User: A loop glutamate stands out at this site on a transposase family protein from Phaeodactylibacter. How does my antibody Fv meet it?

Target: MDYRTITSKRQFKDATSYNKADFLKLLKDYEDTYFDKYGKSYEKYIEENVLEIPKLKTLGDALFFVLFKLKNDMIWGSFGLVFNMSESAAHRNFELFLSLLEETLDKKK

Starting Fv: VH: EVKLVESGGGLVQPGGSRKLSCAASGFTLSNYNMAWVRQAPGKGPEWVAFIKFGKSSIYYADTVTGRFTISRENAKNTLYLEMSSLRSEDTAMYYCARIVLVDLFDRLILYWGQGTSVTVSS VL: DVVMTQTPLSLPVSLGDQASISCRSSQSDDSDDGDIFLHWYLQKPGQSPKLLIYKVSNRLSGVPDRFSGSGSGTDFTLKISRVEAEDLGVYFCSQSSDYKQTFGGGTKLEIK

Co-folded model of the target and the binder:
Amino acid sequence: MDYRTITSKRQFKDATSYNKADFLKLLKDYEDTYFDKYGKSYEKYIEENVLEIPKLKTLGDALFFVLFKLKNDMIWGSFGLVFNMSESAAHRNFELFLSLLEETLDKKK
Amino acid sequence: EVKLVESGGGLVQPGGSRKLSCAASGFTLSNYNMAWVRQAPGKGPEWVAFIKFGKSSIYYADTVTGRFTISRENAKNTLYLEMSSLRSEDTAMYYCARIVLVDLFDRLILYWGQGTSVTVSS
Amino acid sequence: DVVMTQTPLSLPVSLGDQASISCRSSQSDDSDDGDIFLHWYLQKPGQSPKLLIYKVSNRLSGVPDRFSGSGSGTDFTLKISRVEAEDLGVYFCSQSSDYKQTFGGGTKLEIK
């Protein structure tokens, strides 16, 4: 699922609990938190350190993925299906990117 | 160009100590997941210690826990392995490695150093 | 504890032969929902190990297509369709999870 293709304000809010403007504002903070922590963008880290292109190609994709899980009560298998990954991959991605979101929200204080 | 050069190996008696160094060039070492891996003569490699990028979480193989310490010195772009209470089973070629992941969760060793030999012998 | 068992320990070949190297993991059950994280390395004489194949069958960039990996469950195979002199050395399989890798004991590919 690609958050960039969602044009309905209602559907975007139903998927994430955020309108798109607030999502993009949070995304900027999320990207800044990543850069502050790792000294490089997520895309650069993948290019240098990861052999396969991840299913979550950008931090926008990762943030949407986390917010979607938090908004919707799906079992892990169904959640993985929506994002074209295995149940175990969905769980691991969620833990990783939820941790970054928690750090992002703490830094906004 | 990525380079890893290990040093500090040699002959040591059982119960002794040794500190290995790994000088990194071509990248900022503290920005990457790093490991020490050893290979006993005639055997396959064995993971020894891991230091995680960013959070600096550290993990050790059960066979070395409590005796070995991984660390890094950012100013010198150098990774270390401090070894104590050495045993004959620790005899191996020790490699520093920069970890490349298959996906965000798998670990692979792609950029191996030359290795430095440690021999524990009475 | 995962134990990786490779067979044969030594594989003498003539150049141009097909070679087949087996790797068995001690974990016998395979109700797995994810990718199989089994990899193959080559250690040429006097060199450190280098990755050839990751996740059973994916060749690393620059690895010739005469190398192929296959398998499932606990049984995995590396095949070399036509052995060349540069392919000689010791082959290791490995299984990885999080911060741990377990390697096999190796298979030496050598000239008869």

Model: That is Glu52, which forms a salt bridge with L:Lys55 and a backbone hydrogen bond with H:Val102. H: and L: mark the heavy and light chains, each numbered sequentially; target residues have no prefix. All structures and outcomes here are computed, not measured.

User: Take H:valine 100 to tyrosine, H:leucine 101 to tryptophan, H:phenylalanine 105 to tyrosine and L:lysine 55 to tyrosine. The originals contact Leu51, Asn49 to Leu51, the Arg92 helix and Glu52, respectively. Is this mutant weaker, as my colleague thinks?

Model: Yes, it is predicted to be far weaker, with no reliable pose. Added bulk and the missing positive charge are plausible causes.

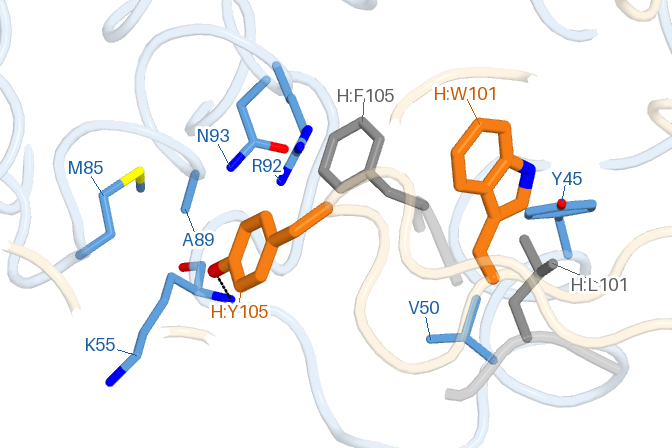
H:Phe105 to tyrosine and H:Leu101 to tryptophan near Val50 and Arg92, with old side chains gray, new ones orange and target residues blue. Here and below, any dashes link polar atoms that lie close in one sampled model; a bond that most other predictions lack is treated as absent in the text.

User: What is the net effect of H:tyrosine 32 to histidine, H:leucine 101 to phenylalanine, H:leucine 104 to glutamate and L:leucine 60 to valine? H:Tyr32 touches Glu48 and Asn49; H:Leu104 nestles against Tyr42, Pro54, Leu96 and Phe97; L:Leu60 has no contact.

Model: A predicted loss, with placement uncertain. Burying glutamate in that hydrophobic patch is probably costly.

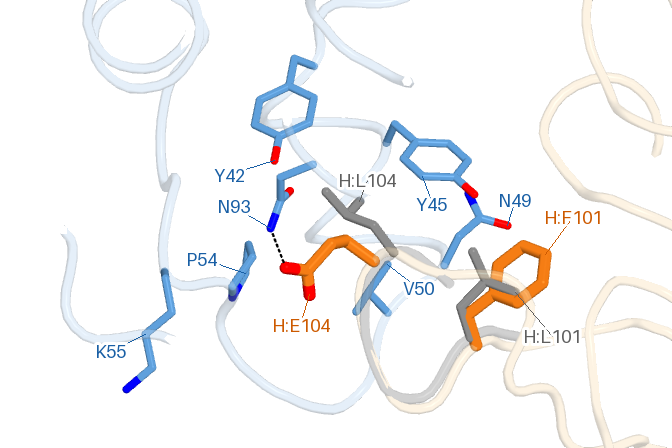
H:Leu104 to glutamate and H:Leu101 to phenylalanine near Tyr42, Val50 and Pro54.

User: Is binding better with H:asparagine 33 to tyrosine, H:phenylalanine 105 to valine, L:phenylalanine 37 to leucine and L:lysine 55 to arginine? H:Asn33 grazes Tyr45, and L:Phe37 grazes Arg92.

Model: No, predicted worse, without a dependable pose. Valine may cover too little of Arg92, Asn93 and Leu96.

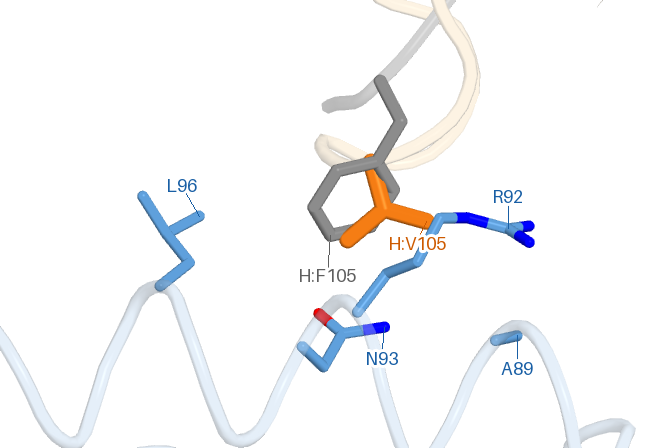
H:Phe105 to valine near Arg92, Asn93 and Leu96.

User: Would H:tyrosine 32 to glutamate, H:aspartate 103 to tyrosine, H:leucine 104 to glycine and L:leucine 60 to methionine hold more firmly? H:Asp103 brushes Val50.

Model: No, far less firmly in the prediction, which settles on no pose. Glycine would leave the hydrophobic patch unfilled.

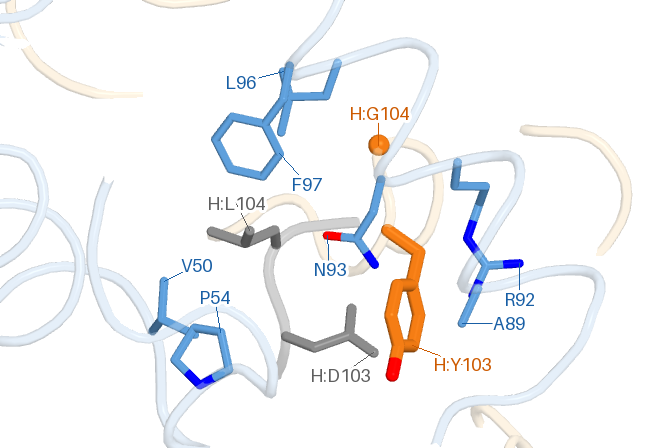
H:Leu104 to glycine and H:Asp103 to tyrosine, overlaid on the earlier pose near Val50, Pro54 and Phe97.

User: My colleague expects H:tyrosine 32 to asparagine, which removes the ring beside Glu48 and Asn49, to weaken binding. Does it?

Model: No, predicted binding is comparable. Asparagine only skims Asn49, so the ring seems dispensable. The starting design remains the baseline.

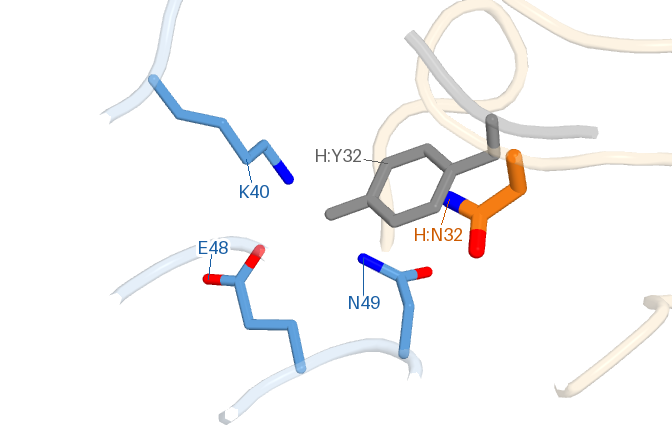
H:Tyr32 to asparagine near Glu48 and Asn49.

User: What does H:isoleucine 99 to valine do overall? This CDR-H3 residue just reaches Asn49.

Model: It gives a predicted gain and becomes the baseline. Valine has no stable target contact, so the contacts don't explain why.

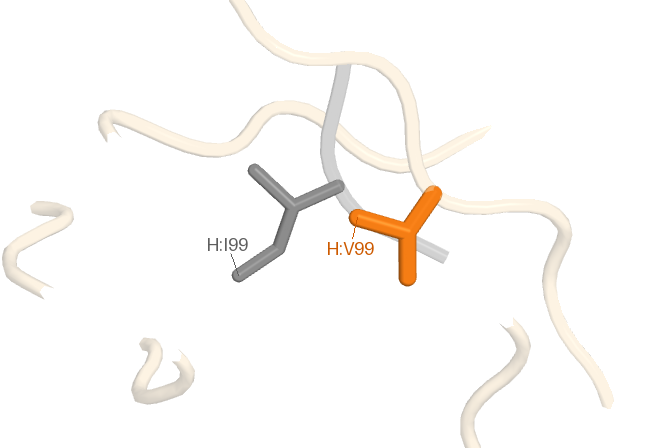
H:Ile99 to valine, with no target residue nearby.

User: Is L:aspartate 30 to glutamate, at a noncontacting CDR-L1 position, an improvement?

Model: No, predicted comparable, and it is not kept. Glutamate also misses the target, though elsewhere H:Tyr32 gains hydrogen bonds to Lys40 and Glu48.

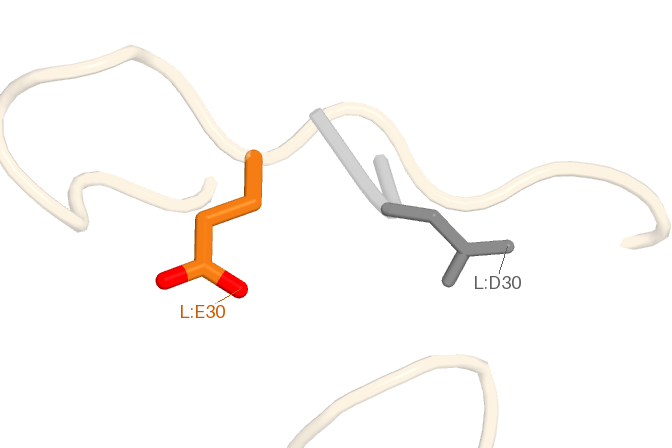
L:Asp30 to glutamate, with the old binder overlaid on the new pose and no target residue nearby.

User: Would H:phenylalanine 105 to tyrosine, L:tyrosine 54 to histidine and L:lysine 55 to arginine tighten the hold? L:Tyr54, in the framework, rests on Leu51 and Glu52.

Model: No, the modelled hold loosens. Histidine adds a hydrogen bond to Glu52, arginine keeps the salt bridge, and CDR-L1 gains hydrogen bonds. But H:Tyr105 loses Asn93 and Leu96, and H:Val100 loses Leu51, so lost packing may outweigh the polar gains.

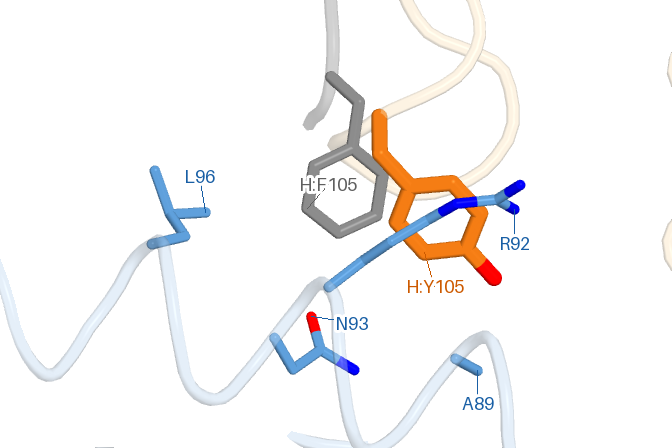
H:Phe105 to tyrosine near Arg92, Asn93 and Leu96.

User: Is my colleague right to expect weaker binding from H:valine 100 to lysine, L:aspartate 35 to tyrosine and L:tyrosine 54 to histidine? H:Val100 touches Leu51; L:Asp35 has no lasting contact.

Model: Yes, it is predicted weaker. Lysine reaches Asn49 and Leu51, histidine keeps both neighbours, and L:Tyr35 stays out of contact. A charge beside hydrophobic Leu51 may be unwelcome.

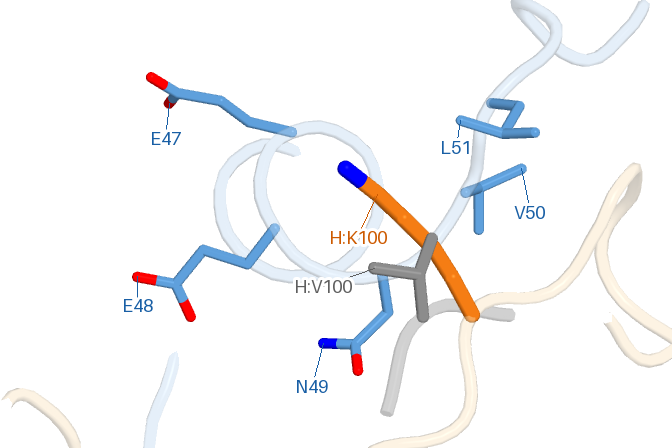
H:Val100 to lysine near Asn49 and Leu51.

User: What is the net result of H:leucine 101 to valine, H:valine 102 to tyrosine, H:leucine 104 to tryptophan and H:arginine 107 to tryptophan? The first two pair with the target loop's backbone, H:Leu104 fills the hydrophobic patch, and H:Arg107 sits near like-charged Arg92.

Model: A large predicted loss, with no trustworthy pose. Three new aromatics may overcrowd CDR-H3.

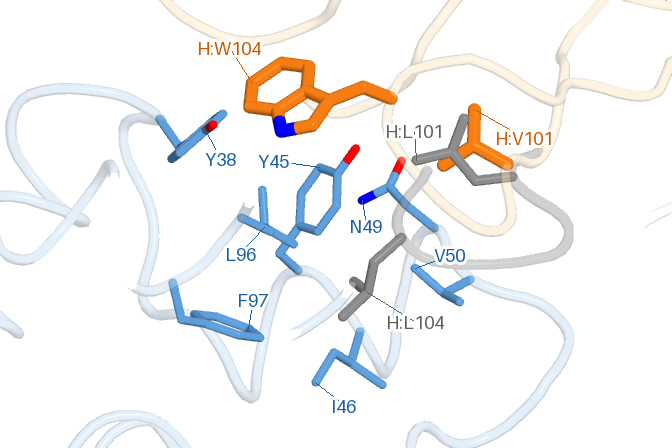
H:Leu104 to tryptophan and H:Leu101 to valine, overlaid on the earlier pose near Val50, Leu96 and Phe97.

User: Do H:asparagine 31 to proline, H:tyrosine 32 to isoleucine and H:valine 99 to leucine make a better binder? H:Asn31's backbone hydrogen-bonds to Lys40, H:Tyr32 touches Glu48 and Asn49, and H:Val99 has no contact.

Model: Yes, predicted better, and all three enter the baseline. Proline lies against Tyr38 and Tyr45, with a backbone hydrogen bond to the latter. Isoleucine grazes Tyr45 and Asn49; leucine makes no contact. Elsewhere, some packing on Tyr42 and Tyr45 goes, while H:Arg98 bonds to Asn49 and H:Asp106 pairs with Arg92. Proline often suits aromatic faces, but no change earns credit alone.

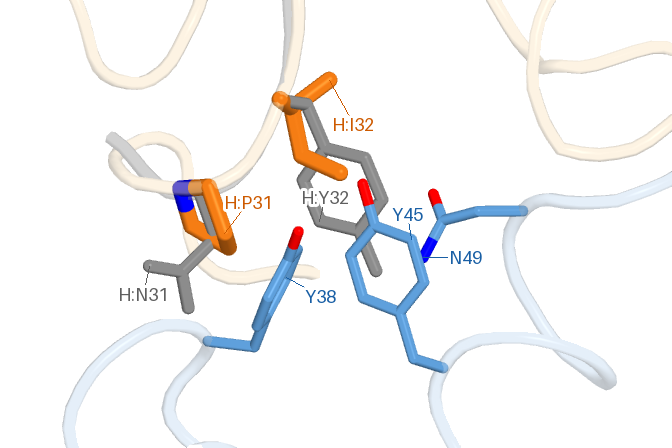
H:Asn31 to proline and H:Tyr32 to isoleucine near Tyr38, Tyr45 and Asn49, with the old binder overlaid on the new pose.

User: Would the grip be firmer with H:valine 102 to phenylalanine, L:tyrosine 54 to arginine and L:lysine 55 to tyrosine? All three originals touch Glu52.

Model: No, it is predicted to be much looser, with no clear pose. Relocating the positive charge while adding bulk probably disrupts the fit around Glu52.

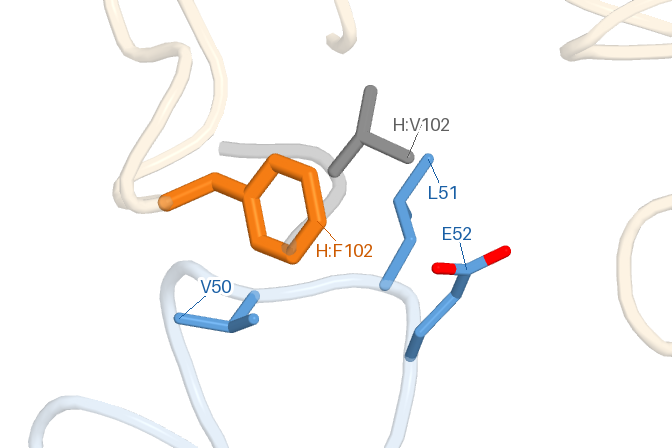
H:Val102 to phenylalanine, overlaid on the earlier pose near Leu51 and Glu52.

User: H:Ile32 lightly touches Tyr45 and Asn49. Is H:isoleucine 32 to valine weaker, as my colleague suspects?

Model: No, computed binding is similar, and the baseline stands. Valine grazes only Asn49; there was probably little to lose.

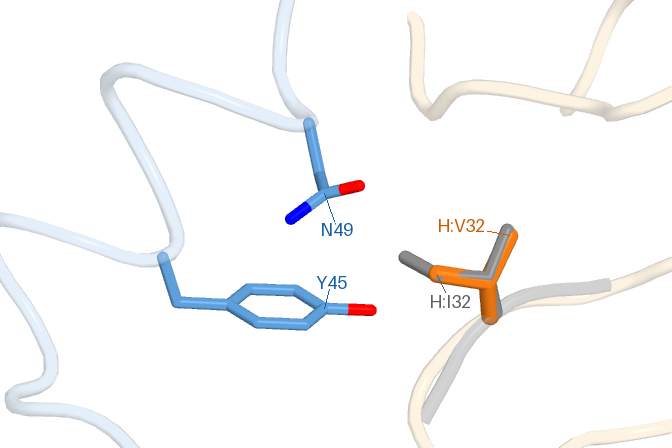
H:Ile32 to valine near Tyr45 and Asn49.

User: And the net effect of H:asparagine 33 to glutamate, where asparagine now has no stable contact?

Model: A predicted gain, which is carried forward. Glutamate has none either, and H:Pro31 loses its hydrogen bond to Tyr45, so the contacts offer no explanation.

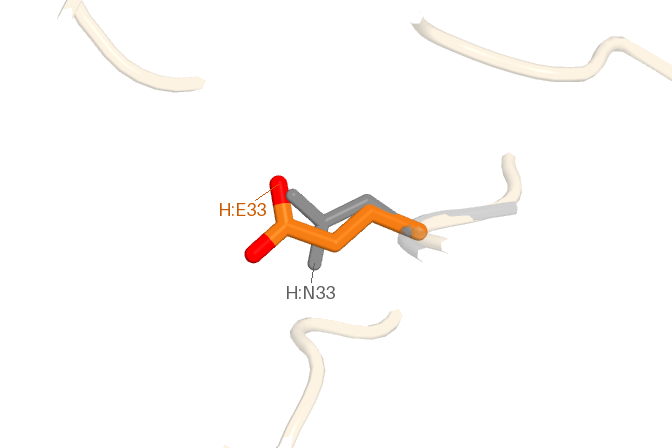
H:Asn33 to glutamate, with no target residue nearby.

User: Is the mutant with H:aspartate 106 to asparagine, H:arginine 107 to proline, L:serine 31 to aspartate and L:aspartate 35 to asparagine better? Only H:Asp106 holds the target, through its salt bridge to Arg92.

Model: Yes, predicted better, making it the baseline. None of the new residues makes steady contact, but L:Asp33 takes over the Arg92 salt bridge. That exchange may help, although CDR-L1 loses some contacts with Ser86 and Ser88, and H:Asp103 nears like-charged Glu52.

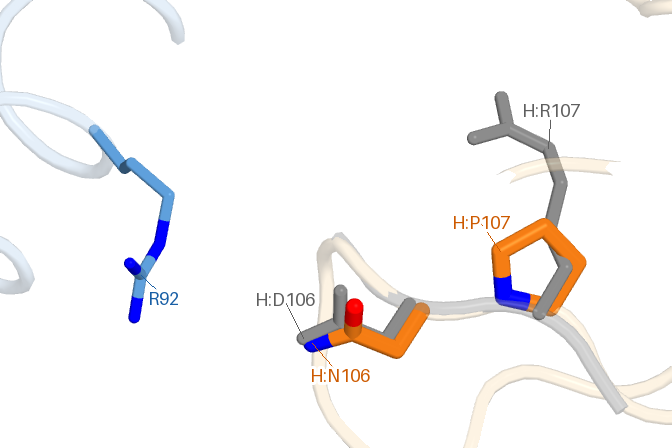
H:Asp106 to asparagine and H:Arg107 to proline near Arg92.

User: Would H:isoleucine 32 to phenylalanine hold more firmly, given isoleucine's slight touch on Tyr45 and Asn49?

Model: No, about as firmly by prediction, so isoleucine stays. The ring packs against Lys40, Tyr45, Glu48 and Asn49, but contact here apparently adds little.

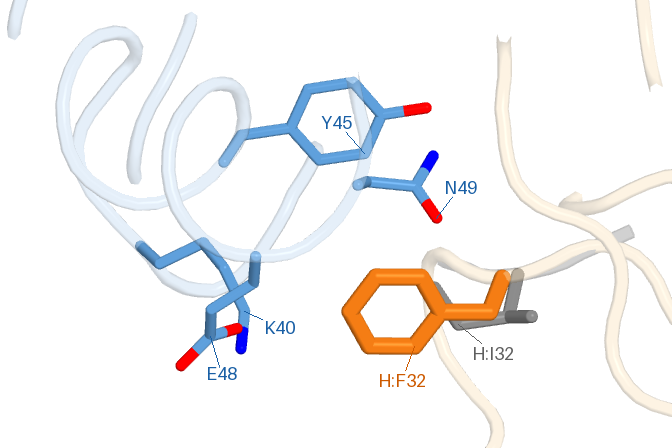
H:Ile32 to phenylalanine near Lys40, Tyr45, Glu48 and Asn49.

User: My colleague predicts weaker binding from H:arginine 98 to asparagine, H:valine 102 to asparagine and H:phenylalanine 105 to valine. The originals hold Asn49, Glu52 and the Arg92 helix. Do you agree?

Model: Yes, predicted binding is far poorer, and the pose is unresolved. Weakening three contact points together may be too much.

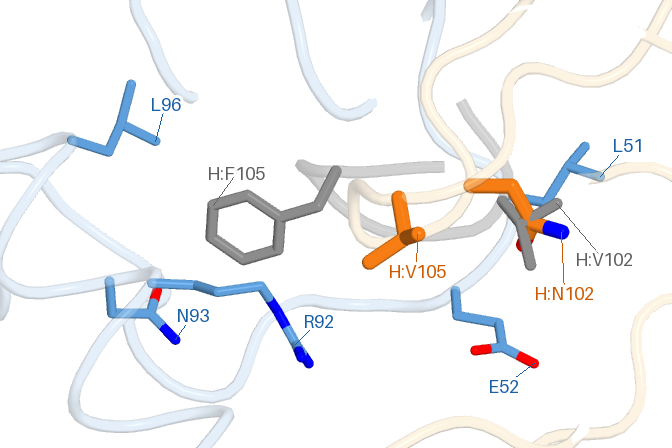
H:Phe105 to valine and H:Val102 to asparagine, overlaid on the earlier pose near Glu52, Arg92 and Leu96.

User: Which design is best overall?

Model: The one carrying H:Pro31, H:Ile32, H:Glu33, H:Leu99, H:Asn106, H:Pro107, L:Asp31 and L:Asn35. It is predicted to bind far better than the start, with a confidently modelled interface.

Final Fv: VH: EVKLVESGGGLVQPGGSRKLSCAASGFTLSPIEMAWVRQAPGKGPEWVAFIKFGKSSIYYADTVTGRFTISRENAKNTLYLEMSSLRSEDTAMYYCARLVLVDLFNPLILYWGQGTSVTVSS VL: DVVMTQTPLSLPVSLGDQASISCRSSQSDDDDDGNIFLHWYLQKPGQSPKLLIYKVSNRLSGVPDRFSGSGSGTDFTLKISRVEAEDLGVYFCSQSSDYKQTFGGGTKLEIK

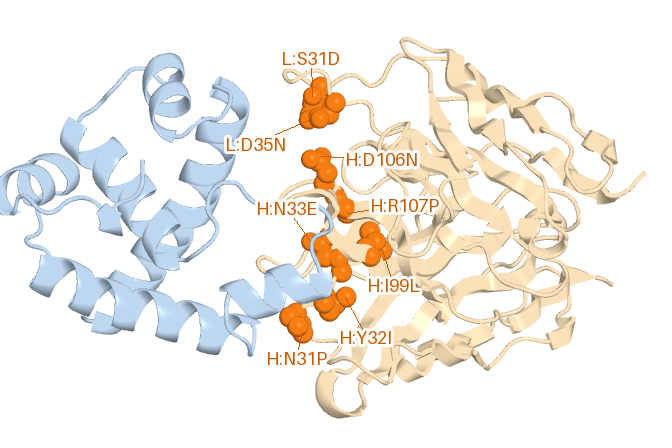
The final complex, with the target pale blue, the binder pale orange and side chains differing from the start as orange spheres.

User: So what does this target want?

Model: The predictions favor compact hydrophobic residues at H:100 to H:102, with H:Leu101 and H:Val102 pairing backbone to backbone with Asn49, Leu51 and Glu52. They favor H:Leu104 against Pro54, Leu96 and Phe97, and H:Phe105 across Arg92, Asn93 and Leu96. Around this core, L:Tyr54 covers Leu51, L:Lys55 and L:Asp33 complement Glu52 and Arg92, H:Arg98 bonds to Asn49, and H:Pro31 and H:Phe53 pack against Tyr38.

They disfavor adding bulk or charge to that core, or trimming H:Leu104 and H:Phe105, though this evidence comes entirely from combined changes. H:32 tolerates varied side chains, and the predicted gains come from changes around the core that leave its residues in place.